The target is a NUDIX hydrolase from Heliorestis, possibly a single domain of it: MFRHRMRAAAILVNAQKQVLLIHHRHPRRQYHWLSPPGGGVEKGETIFEAAEREMLEECNLHCKAQKLLYVVEWLDEVRKIHHLELYIQVQYLAGTLQKGRDPEVDEKDQMIFDCFFMTEKEIRAAILPVYPTILRNQFWQDYERNFQNHQVYLGREVEEL

The starting binder, a minibinder of 83 residues: NQDEENRKLVLNRLERLAEVLKKGEVSLKIAKKYIEAFIGIAMNSGEPVRKYKDDLEAMLKAKTPDEMIKMIKKLIKEIKRDN

Folding the sequences together gives this model.
């Protein structure tokens, strides 16, 4: 039986039109992917509060959540988790980008491998899977329109190779 | 076997990286981030993959995309020759 998990993630675009992405790795599988900073919504938090908290924890950045941009669902068949992922536009307030780490976990076992800003061209050509997959395509048109009348619910996401 | 899967993954990713570098679709900075990931795979694998760790680390010293492409192509040939 699948359990449900809400994940809130922060989409930050800097003045150079680059998106902040986390390079994630699975500590025991050789699976690597790129996605915005984010994590599980904790008890008592809104999705905006979770996105702001995760930016501080994962990237050392204080941000203000502005708008729900996208909702994506996907199934983790291995762990039997039905993910509901919420992508939140955030505004940078303060801080210097610094990769987060779990101090109780050795460096080789950290899920966060690195964090960095990527351009549209680099994201479209990324050699690792990128989630949400809209970042490789329609996101940039939505961004140029300031997310006016964009489609929020994107349905089911499928894992990239 | 997992080490063979990891070797094939690294080989495939090196081929793709050389192509996007040649097309100018990735900066040298981001390419080095990918190479750091490949080093991680090698360090977490057995000898059939780990033996290429030093070749991958040398790529972090590339000063131009063309230098990195040359190093990547050399390693690709070595991996294919060994297997």
């Amino acid at each position: 039986m699948f359990r449900h998990r809400m994940r809130a993630a922060a989409i930050l675009v800097n003045a150079q039109k680059q998106v902040l992405l986390i390079h994630h790795r699975h500590p025991r599988r050789q699976y690597h992917w790129l996605s915005p900073p984010g994590g599980g919504v904790e008890k008592g938090e809104t999705i905006f509060e979770a996105a702001e908290r995760e930016m501080l924890e994962e990237c050392n950045l204080h941000c203000k959540a502005q708008k729900l941009l996208y909702v994506v669902e996907w199934l983790d068949e291995v762990r039997k988790i039905h993910h509901l992922e919420l992508y939140i536009q955030v505004q940078y307030l303060a801080g210097t980008l610094q990769k987060g780490r779990d101090p109780e976990v050795d460096e080789k076992d950290q899920m966060i491998f690195d964090c960095f800003f990527m351009t549209e061209k680099e994201i479209r050509a990324a050699i690792l899977p990128v989630y949400p997959t809209i970042l490789r395509n329609q996101f940039w048109q939505d961004y140029e329109r300031n997310f006016q009348n964009h489609q929020v619910y994107l349905g089911r996401e499928v894992e990239e190779l | 076997n997992q080490d063979e899967e990891n070797r094939k993954l690294v080989l495939n990713r090196l081929e793709r990286l050389a192509e996007v570098l040649k097309k100018g679709e990735v900066s040298l900075k981001i390419a080095k981030k990918y190479i750091e990931a490949f080093i991680g795979i090698a360090m977490n694998s057995g000898e059939p993959v780990r033996k290429y760790k030093d070749d991958l680390e040398a790529m972090l010293k590339a000063k131009t995309p063309d230098e990195m492409i040359k190093m990547i192509k050399k390693l690709i040939k070595e991996i294919k020759r060994d297997n």

The site on the target spans strand residues, including Arg25, His32, Phe113, Asp114, Phe116 and Met118; helical Lys121, Glu122 and Ala125; and loop residues Gln30 and Ala126 to Pro129. The binder meets it with two helices and their connecting loop. All structures are computed, so every binding effect is a prediction rather than a measurement. Replacements are always in the binder, and each mutant is compared with the parent, the best design so far.

How would p.Tyr34Val + p.Glu36Thr change the interaction with the target?

Result: It is predicted to weaken it greatly, leaving no reliable bound model. In the parent's second helix, Tyr34 rests against target Ile127 and Leu128 and hydrogen-bonds to the Ile127 backbone, while Glu36 touches target Phe113. Both new side chains are shorter and β-branched, which may cost reach and helix stability.

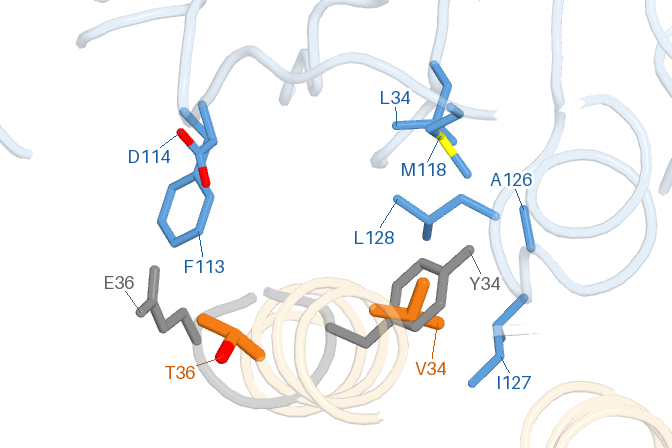
The p.Tyr34Val + p.Glu36Thr replacements near target Phe113, Ile127 and Leu128, with old side chains gray, new ones orange and target residues blue. Each close-up shows one of several predicted models, with close polar atoms joined by dashes; the text goes by what most predictions agree on, which may be fewer bonds.

Should I prioritize p.Leu9Met + p.Ala37Gln when choosing binders to make?

Result: No; predicted binding falls sharply, and no credible complex emerges. Leu9, in the first helix, only grazes target Gln30, whereas Ala37, in the second, sits against target His32. Glutamine may not fit there, though this pair cannot assign blame.

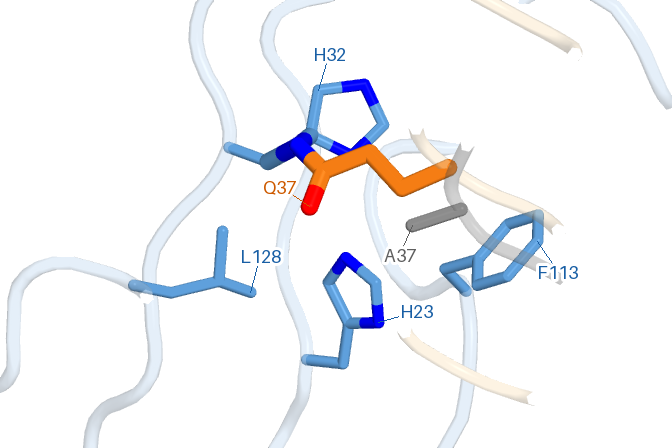
The p.Ala37Gln replacement near target His32, Phe113 and Leu128.

Say we engineer p.Arg13Tyr + p.Glu36Gln into the binder. Gain, loss, or no real change?

Result: A large predicted gain, and this mutant becomes the parent. Arg13, in the first helix, merely brushes the target's Ile127 to Pro129 loop; Tyr13 settles against Leu128. Gln36 keeps the contact with target Phe113 while removing a negative charge near target Asp114. Better nonpolar packing, relieved repulsion or both could be responsible.

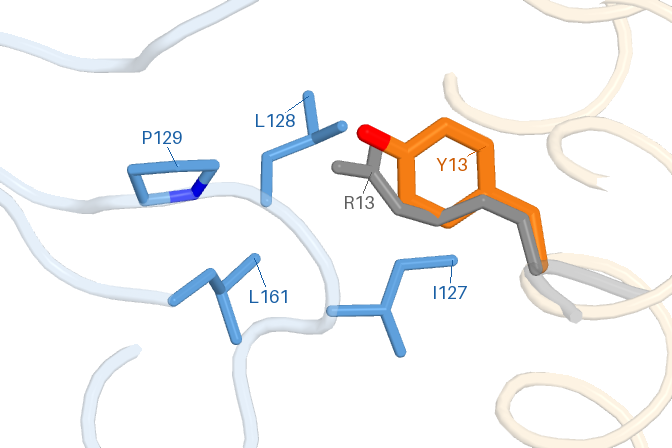
The p.Arg13Tyr replacement beside target Ile127, Leu128 and Pro129.

How, does p.Gly40Asp change binding?

Result: It boosts predicted binding and is carried forward. Gly40, in the second helix, has no steady partner. Asp40 forms a salt bridge with target Arg25, hydrogen-bonds to His32, and lies against His32 and Phe113. These additions apparently outweigh the loss of binder Tyr34's hydrogen bond to the target backbone.

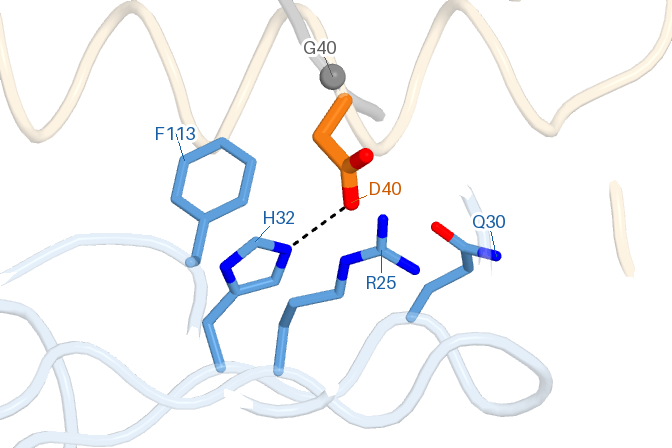
The p.Gly40Asp replacement among target Arg25, His32 and Phe113.

What would p.Glu25Asp + p.Val26Ile do to the interaction?

Result: The prediction is little change, so the parent stays. In the binder's loop, Asp25 touches target Lys121 and Ala125 just as glutamate does. Ile26 meets target Glu122 more fully than valine, without evident benefit. Both replacements preserve the chemistry of their positions.

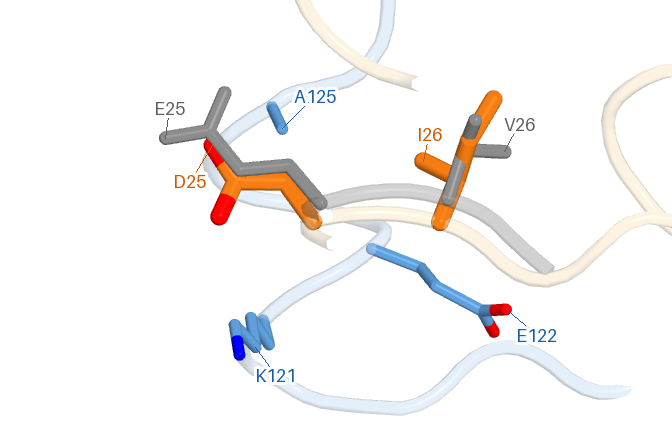
The p.Glu25Asp + p.Val26Ile replacements near target Lys121, Glu122 and Ala125.

Should I put p.Asn6His + p.Gln36Trp ahead of the parent?

Result: No particular reason to; expected binding is about the same, and the parent remains. His6, in the first helix, inherits asparagine's contact with target Gln30, and Trp36 inherits glutamine's with target Phe113. The larger rings find no new partners.

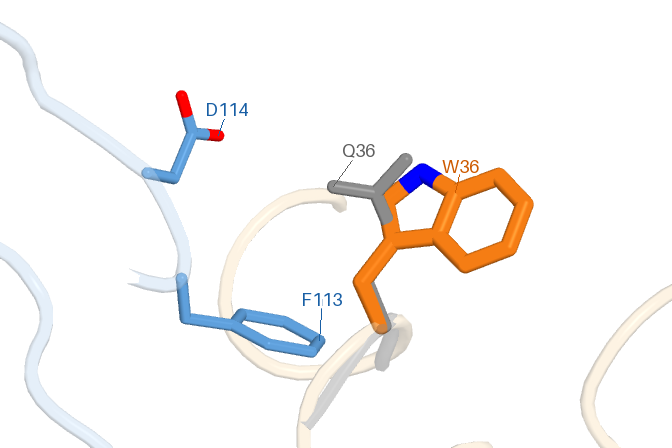
The p.Gln36Trp replacement beside target Phe113 and Asp114.

Suppose we introduce p.Val26Arg + p.Tyr34Leu. Gain, loss, or neither?

Result: A large predicted loss, with no dependable binding geometry. Val26 has only marginal contact with target Glu122, while Tyr34 covers target Ile127 and Leu128. Leucine is hydrophobic but may lack the ring's reach and flat surface. The new loop arginine could also contribute.

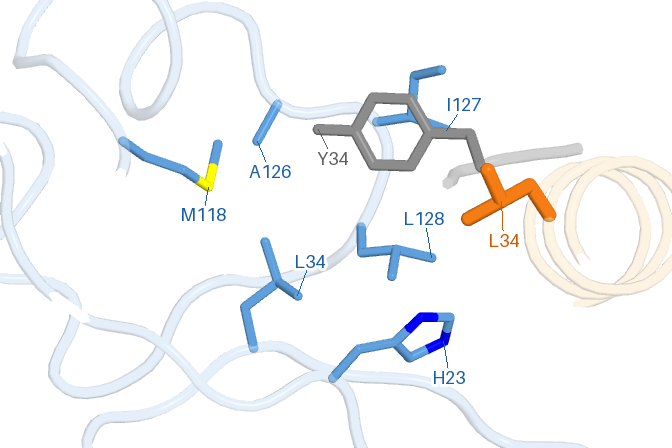
The p.Tyr34Leu replacement near target Met118, Ile127 and Leu128.

Briefly, how does p.Tyr34Lys + p.Ala37Asn affect binding?

Result: It severely erodes predicted binding, and the complex cannot be modeled with confidence. Lysine would bring a charge to the nonpolar target residues Ile127 and Leu128, and asparagine would add polar bulk where alanine meets target His32. Either could be disruptive.

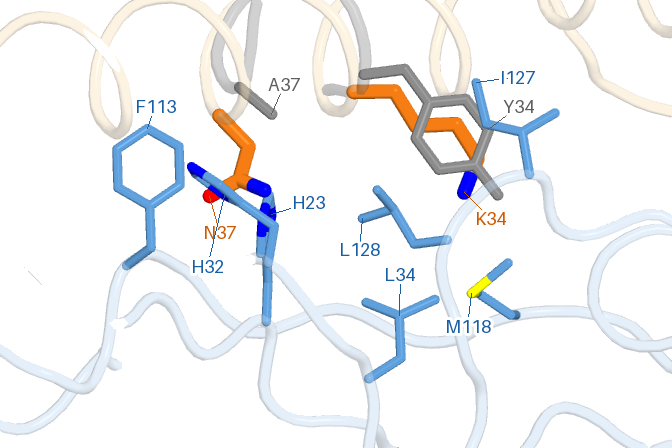
The p.Tyr34Lys + p.Ala37Asn mutant laid onto the parent's pose, near target His32, Ile127 and Leu128.

How would p.Arg16Ile + p.Phe38Trp alter the interaction?

Result: It would weaken it greatly, according to the prediction. Ile16, in the first helix, still lies against target Ile127, as arginine does. Trp38, in the second, makes only glancing contact with Ile127 where phenylalanine sits snugly, and binder Ile41 loses target Gln30. The larger ring may shift the helix, but neither replacement is tested alone.

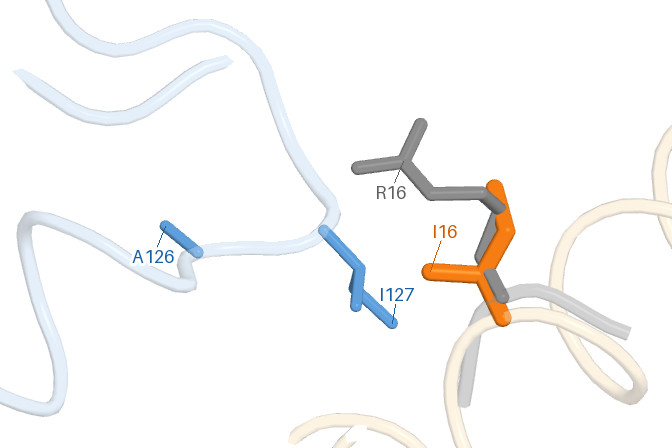
The p.Arg16Ile replacement beside target Ala126 and Ile127.

Is p.Leu17Val + p.Gly24Ala worth prioritizing?

Result: No; computed binding drops steeply. Shortening Leu17 in the first helix nearly removes its contact with target Ile127, while Ala24 preserves the loop's backbone hydrogen bond to target Lys121. Binder Val26 gains contact with target Glu122, but Asn6, Tyr13 and Phe38 lose their packing on target Gln30, Leu128 and Ile127, respectively. This suggests a wider rearrangement, caused by the smaller side chain or a less pliable loop.

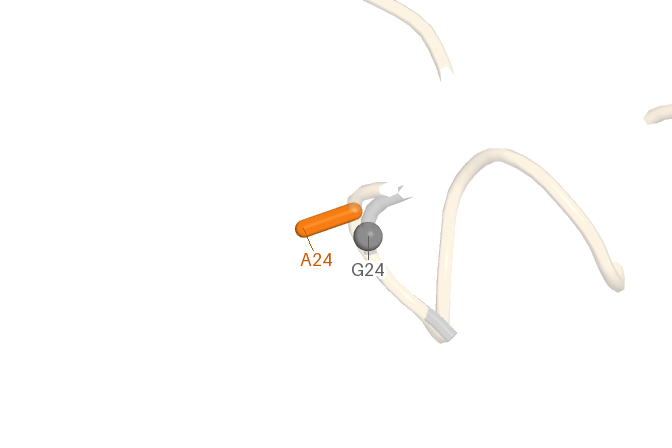
The p.Gly24Ala replacement, with no target residue close enough to be drawn.

Say we engineer in p.Ala37Arg alone. Gain, loss, or no real change?

Result: A large predicted loss, with no trustworthy bound arrangement. Alanine's methyl group fits against target His32. A long, charged arginine probably finds too little room there, and target Arg25 nearby may repel it.

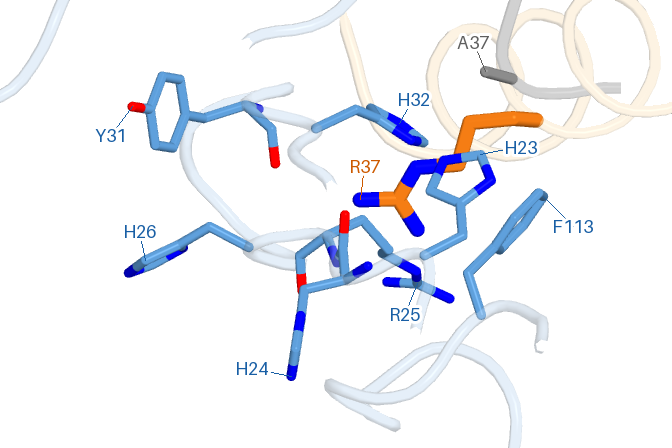
The p.Ala37Arg mutant laid onto the parent's pose, near target His23, Arg25 and His32.

In short, what does p.Ala37Gln do by itself?

Result: It badly erodes predicted binding, again leaving no convincing complex. Glutamine is neutral, so size is the simpler explanation for all the replacements tried opposite target His32. This change alone could account for the earlier loss alongside p.Leu9Met.

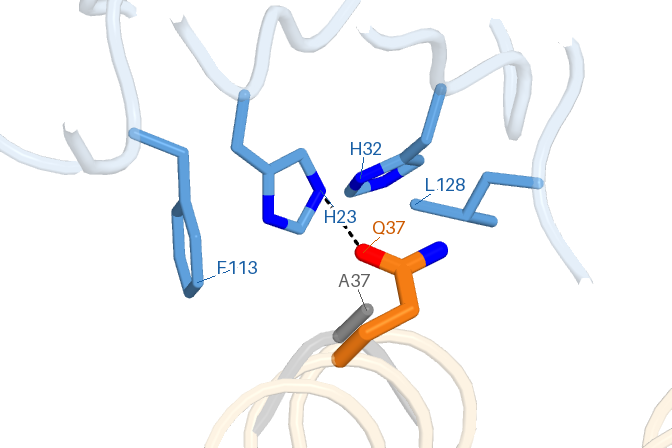
The p.Ala37Gln replacement among target His23, His32 and Leu128.

How would p.Tyr34Phe + p.Phe38Ile change the interaction?

Result: It is predicted to strengthen it, and this mutant becomes the parent. Phe34 keeps the ring against target Ile127 and Leu128 and adds Ala126. The discarded hydroxyl may be dispensable, since Tyr34's hydrogen bond is already gone. Ile38 only skims target Ile127, but binder Val20, Val26 and Ala37 gain contact with target Ala125, Glu122 and Leu128, respectively. The pair may let the binder seat more closely.

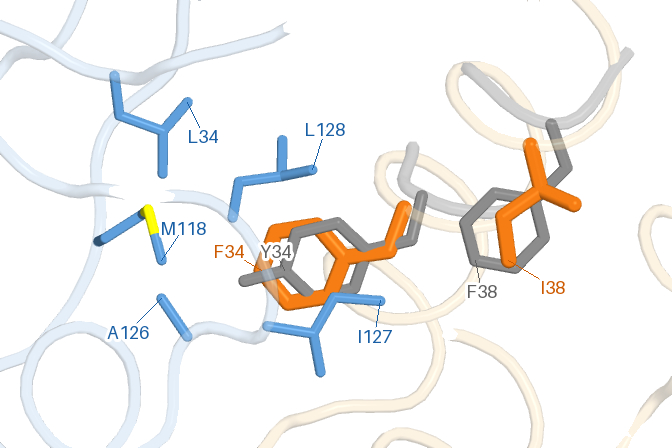
The p.Tyr34Phe + p.Phe38Ile replacements near target Ala126, Ile127 and Leu128.

Should I favor p.Tyr13Trp + p.Ile41Met when choosing what to make?

Result: No; predicted binding falls a long way. Trp13 retains tyrosine's contacts with target Ile127 and Leu128 and also reaches His32. In the second helix, Ile41 rests on target Gln30 and His32, whereas Met41 hardly reaches Gln30. Tryptophan may intrude on that space, or flexible methionine may fill it poorly.

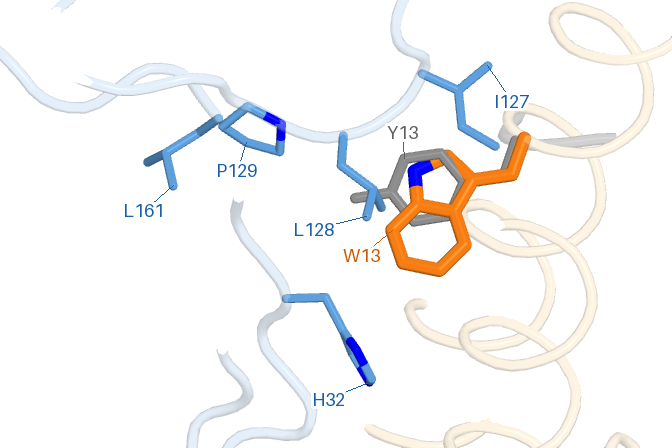
The p.Tyr13Trp replacement near target His32, Ile127 and Leu128.

Suppose we build in p.Leu17Ile + p.Phe34Arg. Gain, loss, or neither?

Result: A large predicted loss, and the binder finds no well-supported placement. Arginine would put a charge where phenylalanine covers target Ala126, Ile127 and Leu128. Isoleucine also changes the shape that position 17 presents to target Ile127, so the two effects cannot be separated.

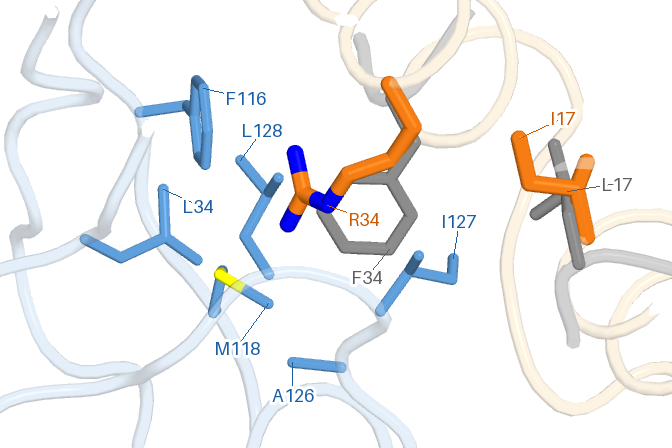
The p.Leu17Ile + p.Phe34Arg replacements near target Met118, Ile127 and Leu128.

The best design carries p.Arg13Tyr + p.Tyr34Phe + p.Glu36Gln + p.Phe38Ile + p.Gly40Asp, and its confidently modeled interface is predicted to bind far better than the start: NQDEENRKLVLNYLERLAEVLKKGEVSLKIAKKFIQAIIDIAMNSGEPVRKYKDDLEAMLKAKTPDEMIKMIKKLIKEIKRDN

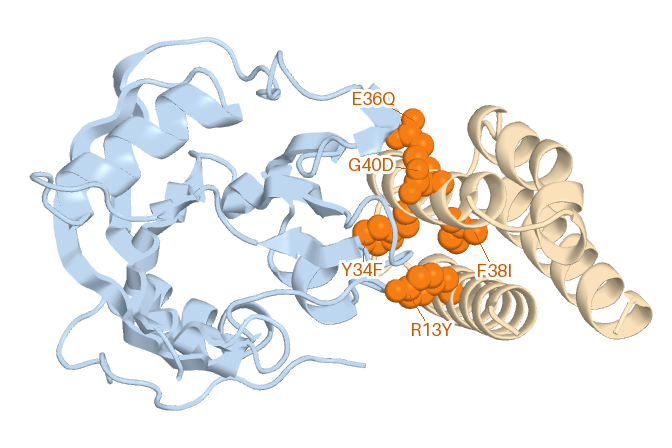
The final complex, with the target pale blue, the binder pale orange and side chains that differ from the start as orange spheres.

The predictions favor nonpolar cover for the target's Ala126 to Leu128 loop, supplied by binder Tyr13, Leu17 and an aromatic ring at 34, with phenylalanine alongside Ile38 the best combination tried. They favor a small alanine at binder position 37, aspartate at 40 to engage target Arg25 and His32, and a neutral residue at 36 near target Asp114. The final model also retains binder Ile41 against target Gln30 and His32, Arg16 on target Ile127, Ile30 on target Phe116 and Met118, Lys33's salt bridge to target Asp114, and Ser27's hydrogen bonds to target Glu122.

The clearest thing to avoid is a larger side chain at binder position 37. On evidence from paired replacements only, the predictions also disfavor nonaromatic residues at 34, β-branched residues at 17, and tryptophan at 13 or 38.